The surface this binder covers is one face of a helix, together with the strands and loops beside it, on a trafficking protein particle complex subunit from Paramecium.

The target sequence: MKNTIKYICLLDSKNVPIICRNYENFDEAYIELTINTQCDLIDLAYQISPNNGYMGQIGIMNELKIFGFMSMTENKIIMICTKEEKRPKDLLKQIYDLYKSYILNPFFEEKNLQDLLKKIDDCVNAYNYNDE

The starting design, a 94-residue minibinder: GEFEEEEEEMVRMMSEFFINLAIRDGIMTPEELKKMLKEIVKEIKEFFEEFEKIEEESGGSPDSKKEREIMIEKGEHRITKKKLKEMAEFKKKQ

Predicted structure:
Amino acid sequence: MKNTIKYICLLDSKNVPIICRNYENFDEAYIELTINTQCDLIDLAYQISPNNGYMGQIGIMNELKIFGFMSMTENKIIMICTKEEKRPKDLLKQIYDLYKSYILNPFFEEKNLQDLLKKIDDCVNAYNYNDE
Amino acid sequence: GEFEEEEEEMVRMMSEFFINLAIRDGIMTPEELKKMLKEIVKEIKEFFEEFEKIEEESGGSPDSKKEREIMIEKGEHRITKKKLKEMAEFKKKQ
């Protein structure tokens, strides 16, 4: 079992968390501070260079890496993973595509948030168990 | 030094981050970018030199691994945020 993905947070354009998945049992107060810090950095970077998409590694935490993604609608995805993680861009893109299907489909209702959460967890679990 | 691996990772991460940021929007000339990257490397080196000195004066405290990791995280954040603010001011002057 790889278990390289430790935390995922998807936020709206006002930096309010929409989805937070804690796979490593991080202290919630500590992780909330970390996420707020990274959001501030992303906003400053976007102010300088307003480009969307995968931002690469934006920080470190303990011995973990923090990766960022900014959508065209100013949604943010922040992902914390181990050094062994080889394809953070691919996973962030998959998570964003899942989220896009959620918000752009007029037949989705708020009760579908649990379905989206399950799909994200399934994606992460498949990613963590796939050694290839 | 004792933190050579952490220092190298921080230099690599910040260099890649700021190179990509500066190139995407054409904010800086090559000379300006080179100067900024040298300043970043210098600040990272000074951070780890100060940090290493504090660790030696503290006698390499036994349960300080977690404190060390937090201080490195704070140092990285401080340097990155400082340089982002400097870039934002630089862009305003253009």

Every structure and outcome here comes from a model's prediction, and none from an experiment. Each mutant makes one replacement in the binder and is compared with the best design so far.

Problem: E76 sits in the binder's third helix, and its contacts are unknown because the starting design cannot be placed reliably on the target. Would E76->Q leave predicted binding unaffected?

Solution: No, predicted binding rises, and Q76 is kept. It lightly brushes the target's L41, I58, G59 and I60. Removing a negative charge probably helps beside this largely nonpolar patch.

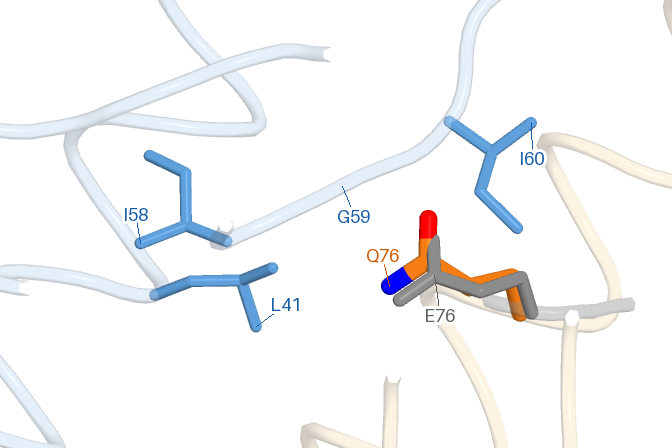
E76->Q, with the old side chain in gray, the new one in orange, and target residues L41, I58, G59 and I60 in blue. Dashes in these pictures mark polar contacts in a single prediction; the text goes by what most predictions agree on, which may be fewer bonds.

Problem: M13, in the binder's first helix, rests against the target's Q57, G59 and I60. Is M13->V likely to strengthen binding?

Solution: No, it is predicted to weaken it, so M13 stays. Valine still meets Q57 and I60 but misses G59, suggesting that methionine's length helps it lie along the strand.

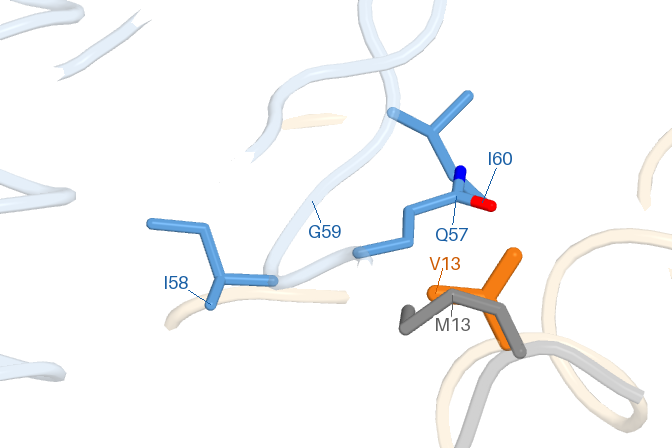
M13->V beside target residues Q57, I58, G59 and I60.

Problem: The binder's E69, in the third helix, leans on the target's loop residue N62. True or false: E69->T weakens predicted binding.

Solution: False; predicted binding barely shifts, and E69 stays. Threonine also reaches N62, so this contact seems not to need a charge.

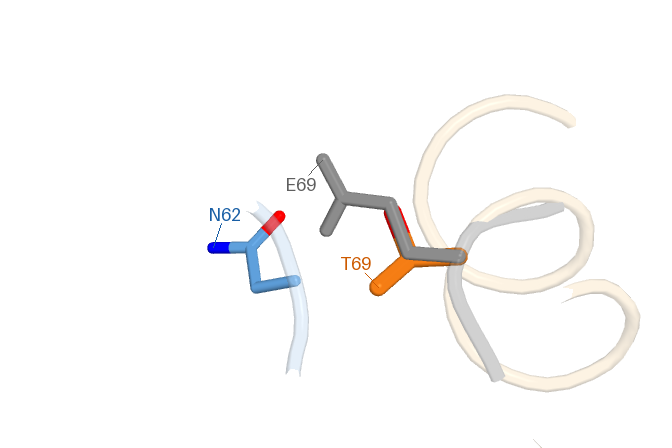
E69->T beside target residue N62.

Problem: The binder's D25, in the first helix, touches the target's S49 and hydrogen bonds to both S49 and N51. After D25->Y, does binding go down?

Solution: Yes, predicted binding falls, and D25 stays. The mutant cannot be positioned with confidence. A bulky ring is probably a poor substitute for a small carboxylate that accepts hydrogen bonds from this loop.

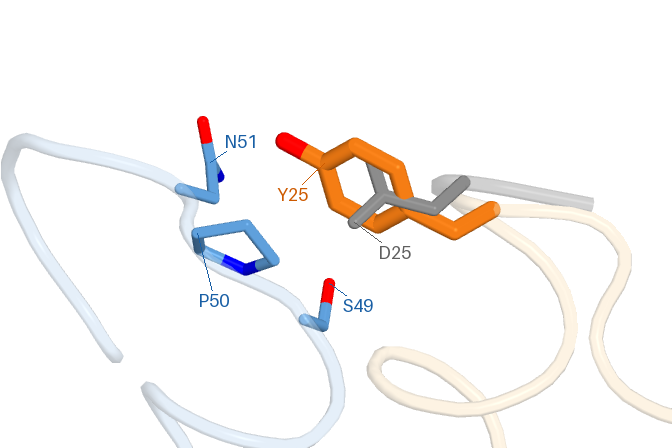
D25->Y near target residues S49, P50 and N51.

Problem: H77, in the binder's third helix, lies against T37 and L41 on the target's helix. Is it true that H77->Y would leave binding unaffected?

Solution: No, binding is predicted to rise, and Y77 is carried forward. Tyrosine keeps both contacts and also presses against the target's D40, forming a hydrogen bond with it. Elsewhere, the binder's K81 gains a salt bridge to D40, its E69 a hydrogen bond to the target's N62, and its E73 a contact with the target's Y30. The longer, hydroxyl-tipped side chain may help seat the whole helix.

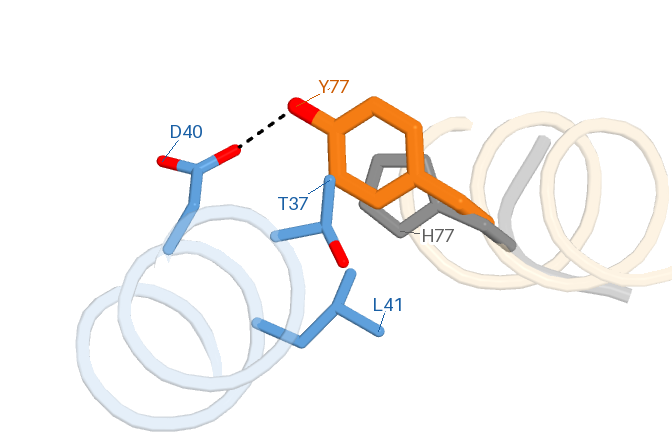
H77->Y with target residues T37, D40 and L41.

Problem: The binder's E9, in the first helix, hydrogen bonds to the target's Q57 and touches its I60. Is E9->Y likely to strengthen binding?

Solution: No, the prediction is neutral, and E9 stays. Tyrosine makes both contacts too. The binder's E73 gains a hydrogen bond to the target's N62 backbone but leaves Y30, its Q76 loses a hydrogen bond to the target's I60 backbone, and its Y77 eases off the target's D40. These shifts may roughly cancel.

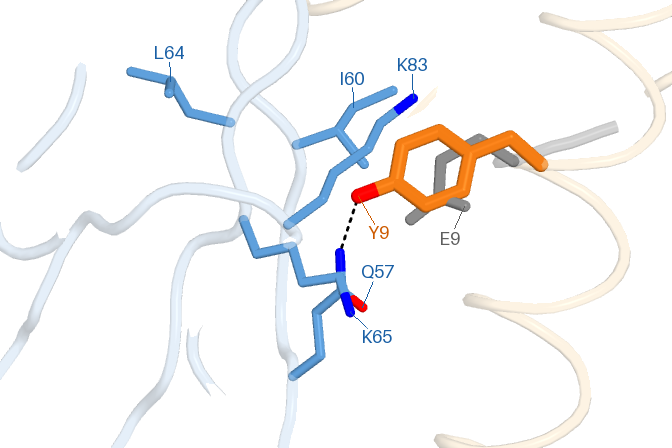
E9->Y among target residues Q57, I60, L64, K65 and K83.

Problem: L84, in the binder's third helix, nestles among the target's L41, L44, A45 and I48. True or false: L84->I makes a weaker binder.

Solution: True, it is predicted to be weaker, so L84 stays. Isoleucine holds only L44 and A45, and the binder's A88 also loses the target's I48. Branching closer to the backbone apparently fits this hydrophobic patch less well.

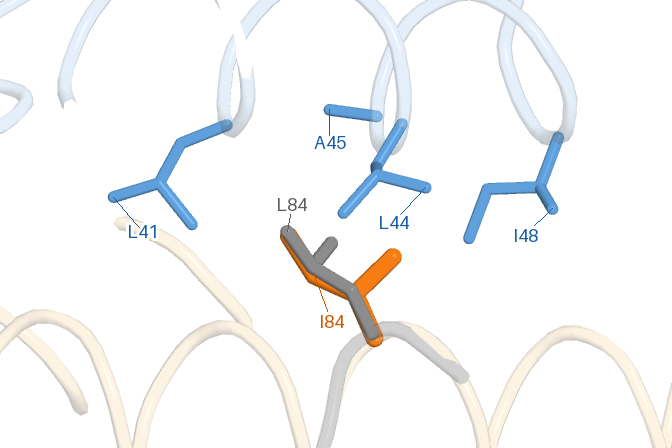
L84->I facing target residues L41, L44, A45 and I48.

Problem: The binder's L21, in the first helix, contacts the target's A45, I48 and S49. Does binding drop after L21->F?

Solution: Yes, modelled binding drops, and L21 stays. Phenylalanine touches the same residues, so the contacts do not explain the loss.

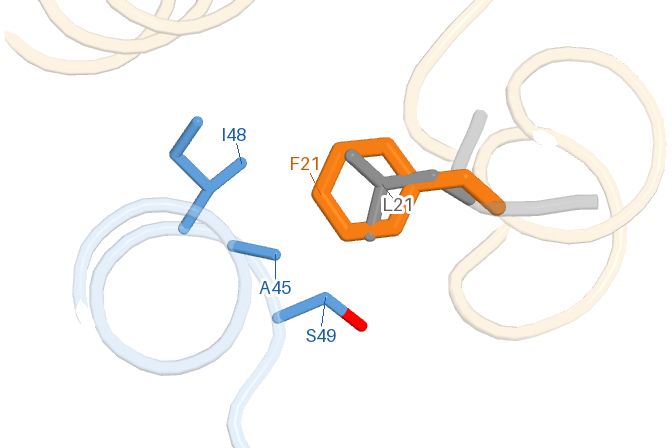
L21->F beside target residues A45, I48 and S49.

Problem: K66, in the binder's third helix, lies against the target's Y30. Would K66->L leave binding unaffected?

Solution: Yes, predicted binding is essentially unaffected, and K66 stays. Leucine also meets Y30, perhaps offering much the same surface as lysine's carbon chain.

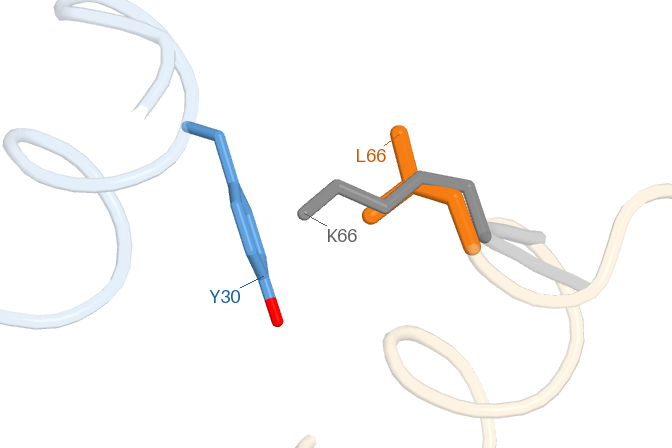
K66->L next to target residue Y30.

Problem: The binder's K81, in the third helix, forms a salt bridge with the target's D40 and rests on its L44. Is K81->W likely to strengthen binding?

Solution: No, it is predicted to weaken it sharply, and K81 stays. Tryptophan touches both residues but cannot form the salt bridge. The binder's Y77 gains a hydrogen bond to the target's Q38, while its E9, E69 and E73 lose interactions with the target's I60, N62 and Y30, respectively. The large ring may shift the binder as well as removing a charge pair.

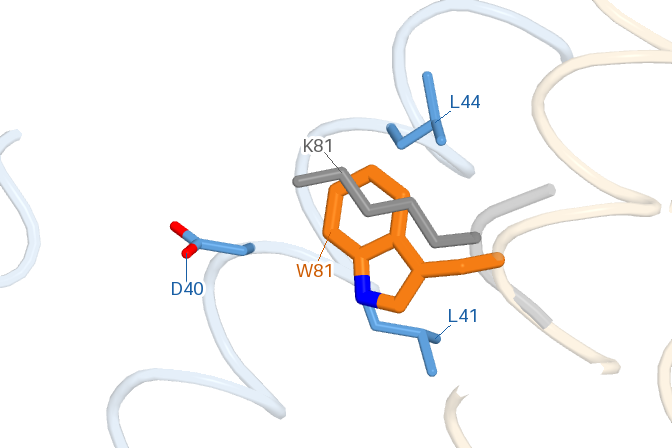
K81->W with target residues D40, L41 and L44.

Problem: Alanine would trim the same binder lysine, which contacts the target's D40 and L44, to a methyl group. True or false: K81->A weakens binding.

Solution: True, predicted binding weakens, and K81 stays. Alanine only grazes the target's L41 and L44, and the binder's Y77 and A88 lose their packing against the target's D40 and I48, respectively. Both replacements at this position remove the salt bridge, which suggests that it matters.

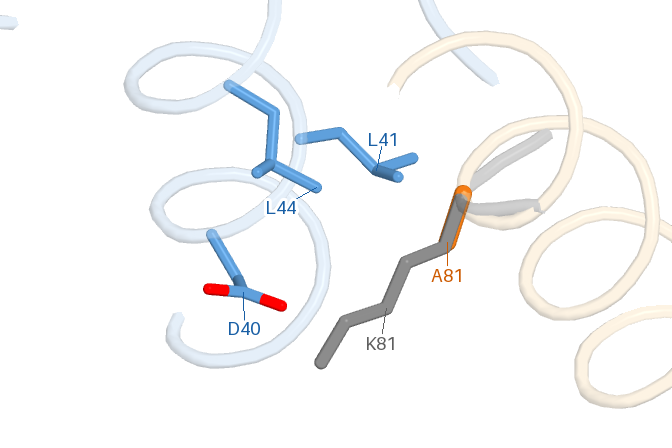
K81->A with target residues D40, L41 and L44.

Problem: In the best design so far, the binder's Q76 hydrogen bonds to the backbone of the target's I60. After the reversal Q76->E, does binding go down?

Solution: Yes, computed binding goes down, so Q76 stays. Glutamate merely skims the target's I58, G59 and I60. It has glutamine's shape but carries a charge and lacks a side-chain hydrogen bond donor, which probably makes it a poor partner for this strand.

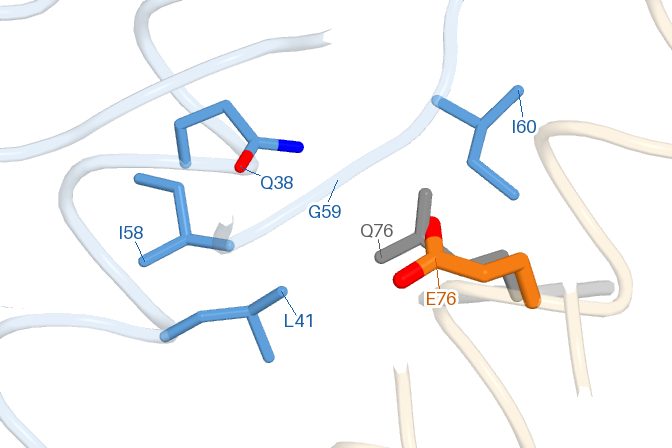
Q76->E near target residues Q38, L41, I58, G59 and I60.

Problem: The binder's L84 touches the target's L41, L44, A45 and I48. Is it true that L84->A would leave binding unaffected?

Solution: No, predicted binding drops steeply, and L84 stays. Alanine reaches only L44. The binder's F17 picks up the target's A45, but its L21 loses the target's I48 and S49. The small side chain likely leaves the hydrophobic patch underfilled.

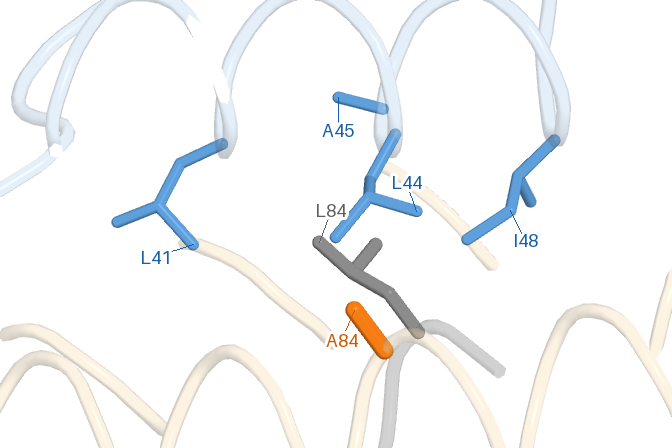
L84->A facing target residues L41, L44, A45 and I48.

Problem: Tryptophan would put a much larger side chain where that leucine meets the target's L41, L44, A45 and I48. Is L84->W likely to strengthen binding?

Solution: No, binding is predicted to be far weaker, and L84 stays. No reliable arrangement of the complex emerges, plausibly because the ring is too big. With smaller, larger and differently branched side chains all faring worse, this spot appears to select for shape.

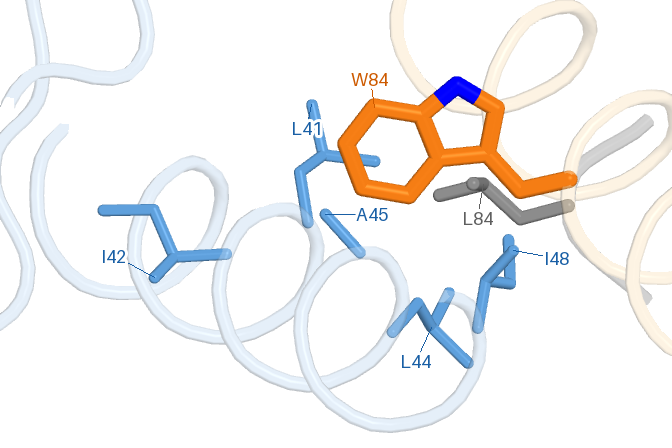
L84->W among target residues L41, I42, L44, A45 and I48.

Problem: M87, in the binder's third helix, sits against the target's I48. True or false: M87->Y makes a weaker binder.

Solution: False, it is predicted to be stronger, and Y87 joins the best design so far. Tyrosine also rests on I48, while the binder's L21 loses contact with the target's A45, I48 and S49. A flat ring may cover I48 better, though the contacts alone do not explain the gain.

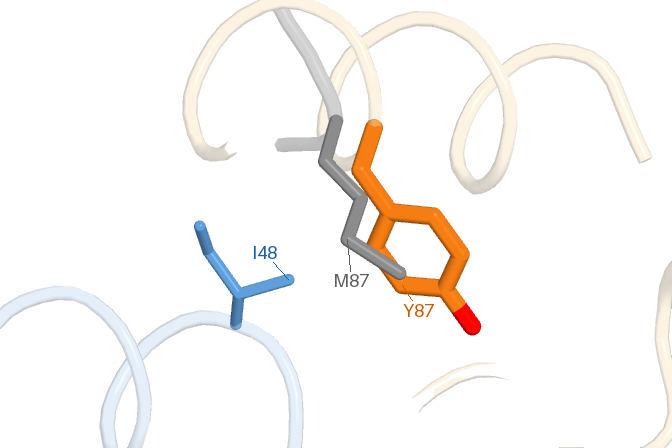
M87->Y beside target residue I48.

Problem: The binder's E6, in the first helix, makes no lasting contact with the target. Does binding fall after E6->Q?

Solution: No, predicted binding stays level, and E6 is retained. Glutamine does not engage the target either, which is probably why the charge matters little.

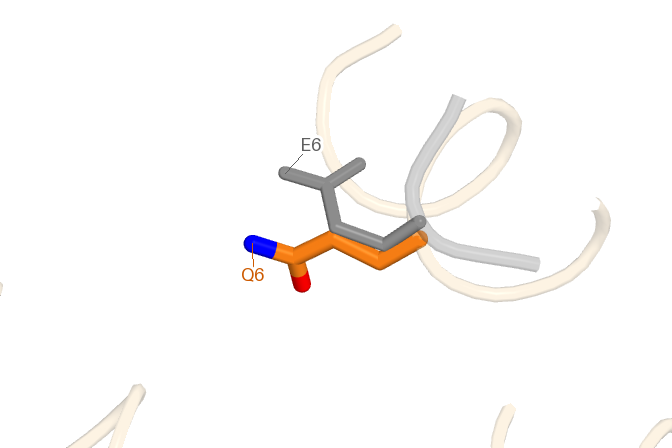
E6->Q, with no target residue close enough to be drawn.

Problem: T80, in the binder's third helix, touches the target's L41. Would T80->M leave binding unaffected?

Solution: No, predicted binding rises, and M80 is kept. Methionine contacts the same leucine, while the binder's Q76 loses a hydrogen bond to the backbone of the target's I58. No new contact accounts for the gain, but a flexible, nonpolar side chain may suit L41 better than a short, polar one.

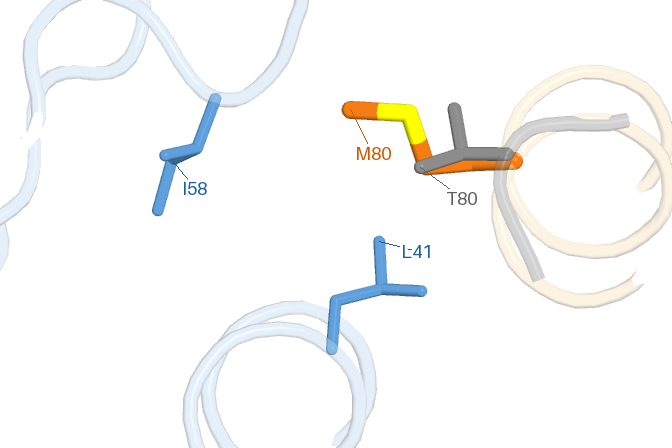
T80->M with target residues L41 and I58.

The best design overall carries E76->Q/H77->Y/T80->M/M87->Y. It has a confidently modelled interface and is predicted to bind far better than the start.

Its sequence: GEFEEEEEEMVRMMSEFFINLAIRDGIMTPEELKKMLKEIVKEIKEFFEEFEKIEEESGGSPDSKKEREIMIEKGQYRIMKKKLKEYAEFKKKQ

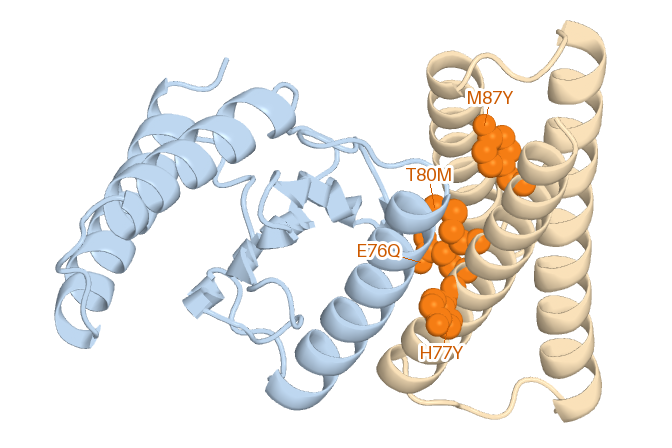
The final complex, with the target in pale blue, the binder in pale orange and the side chains that differ from the start as orange spheres.

The predictions favor a binder whose third helix covers the target's hydrophobic L41, L44, A45 and I48, using methionine at 80, leucine at 84 and tyrosine at 87. Beside that patch, they favor tyrosine at 77 and lysine at 81 as partners for the target's D40, and a neutral glutamine at 76 to hydrogen bond with the target's I60 backbone. On the binder's first helix, they prefer a long methionine at 13 along the target's strand and a small aspartate at 25 by its S49 loop.

Binder positions 6, 9, 66 and 69 each tolerate the one replacement tried. The predictions argue against a negative charge at 76, giving up the salt bridge at 81, shortening 13, putting bulky rings at 21 or 25, and changing the size or branching of the leucine at 84.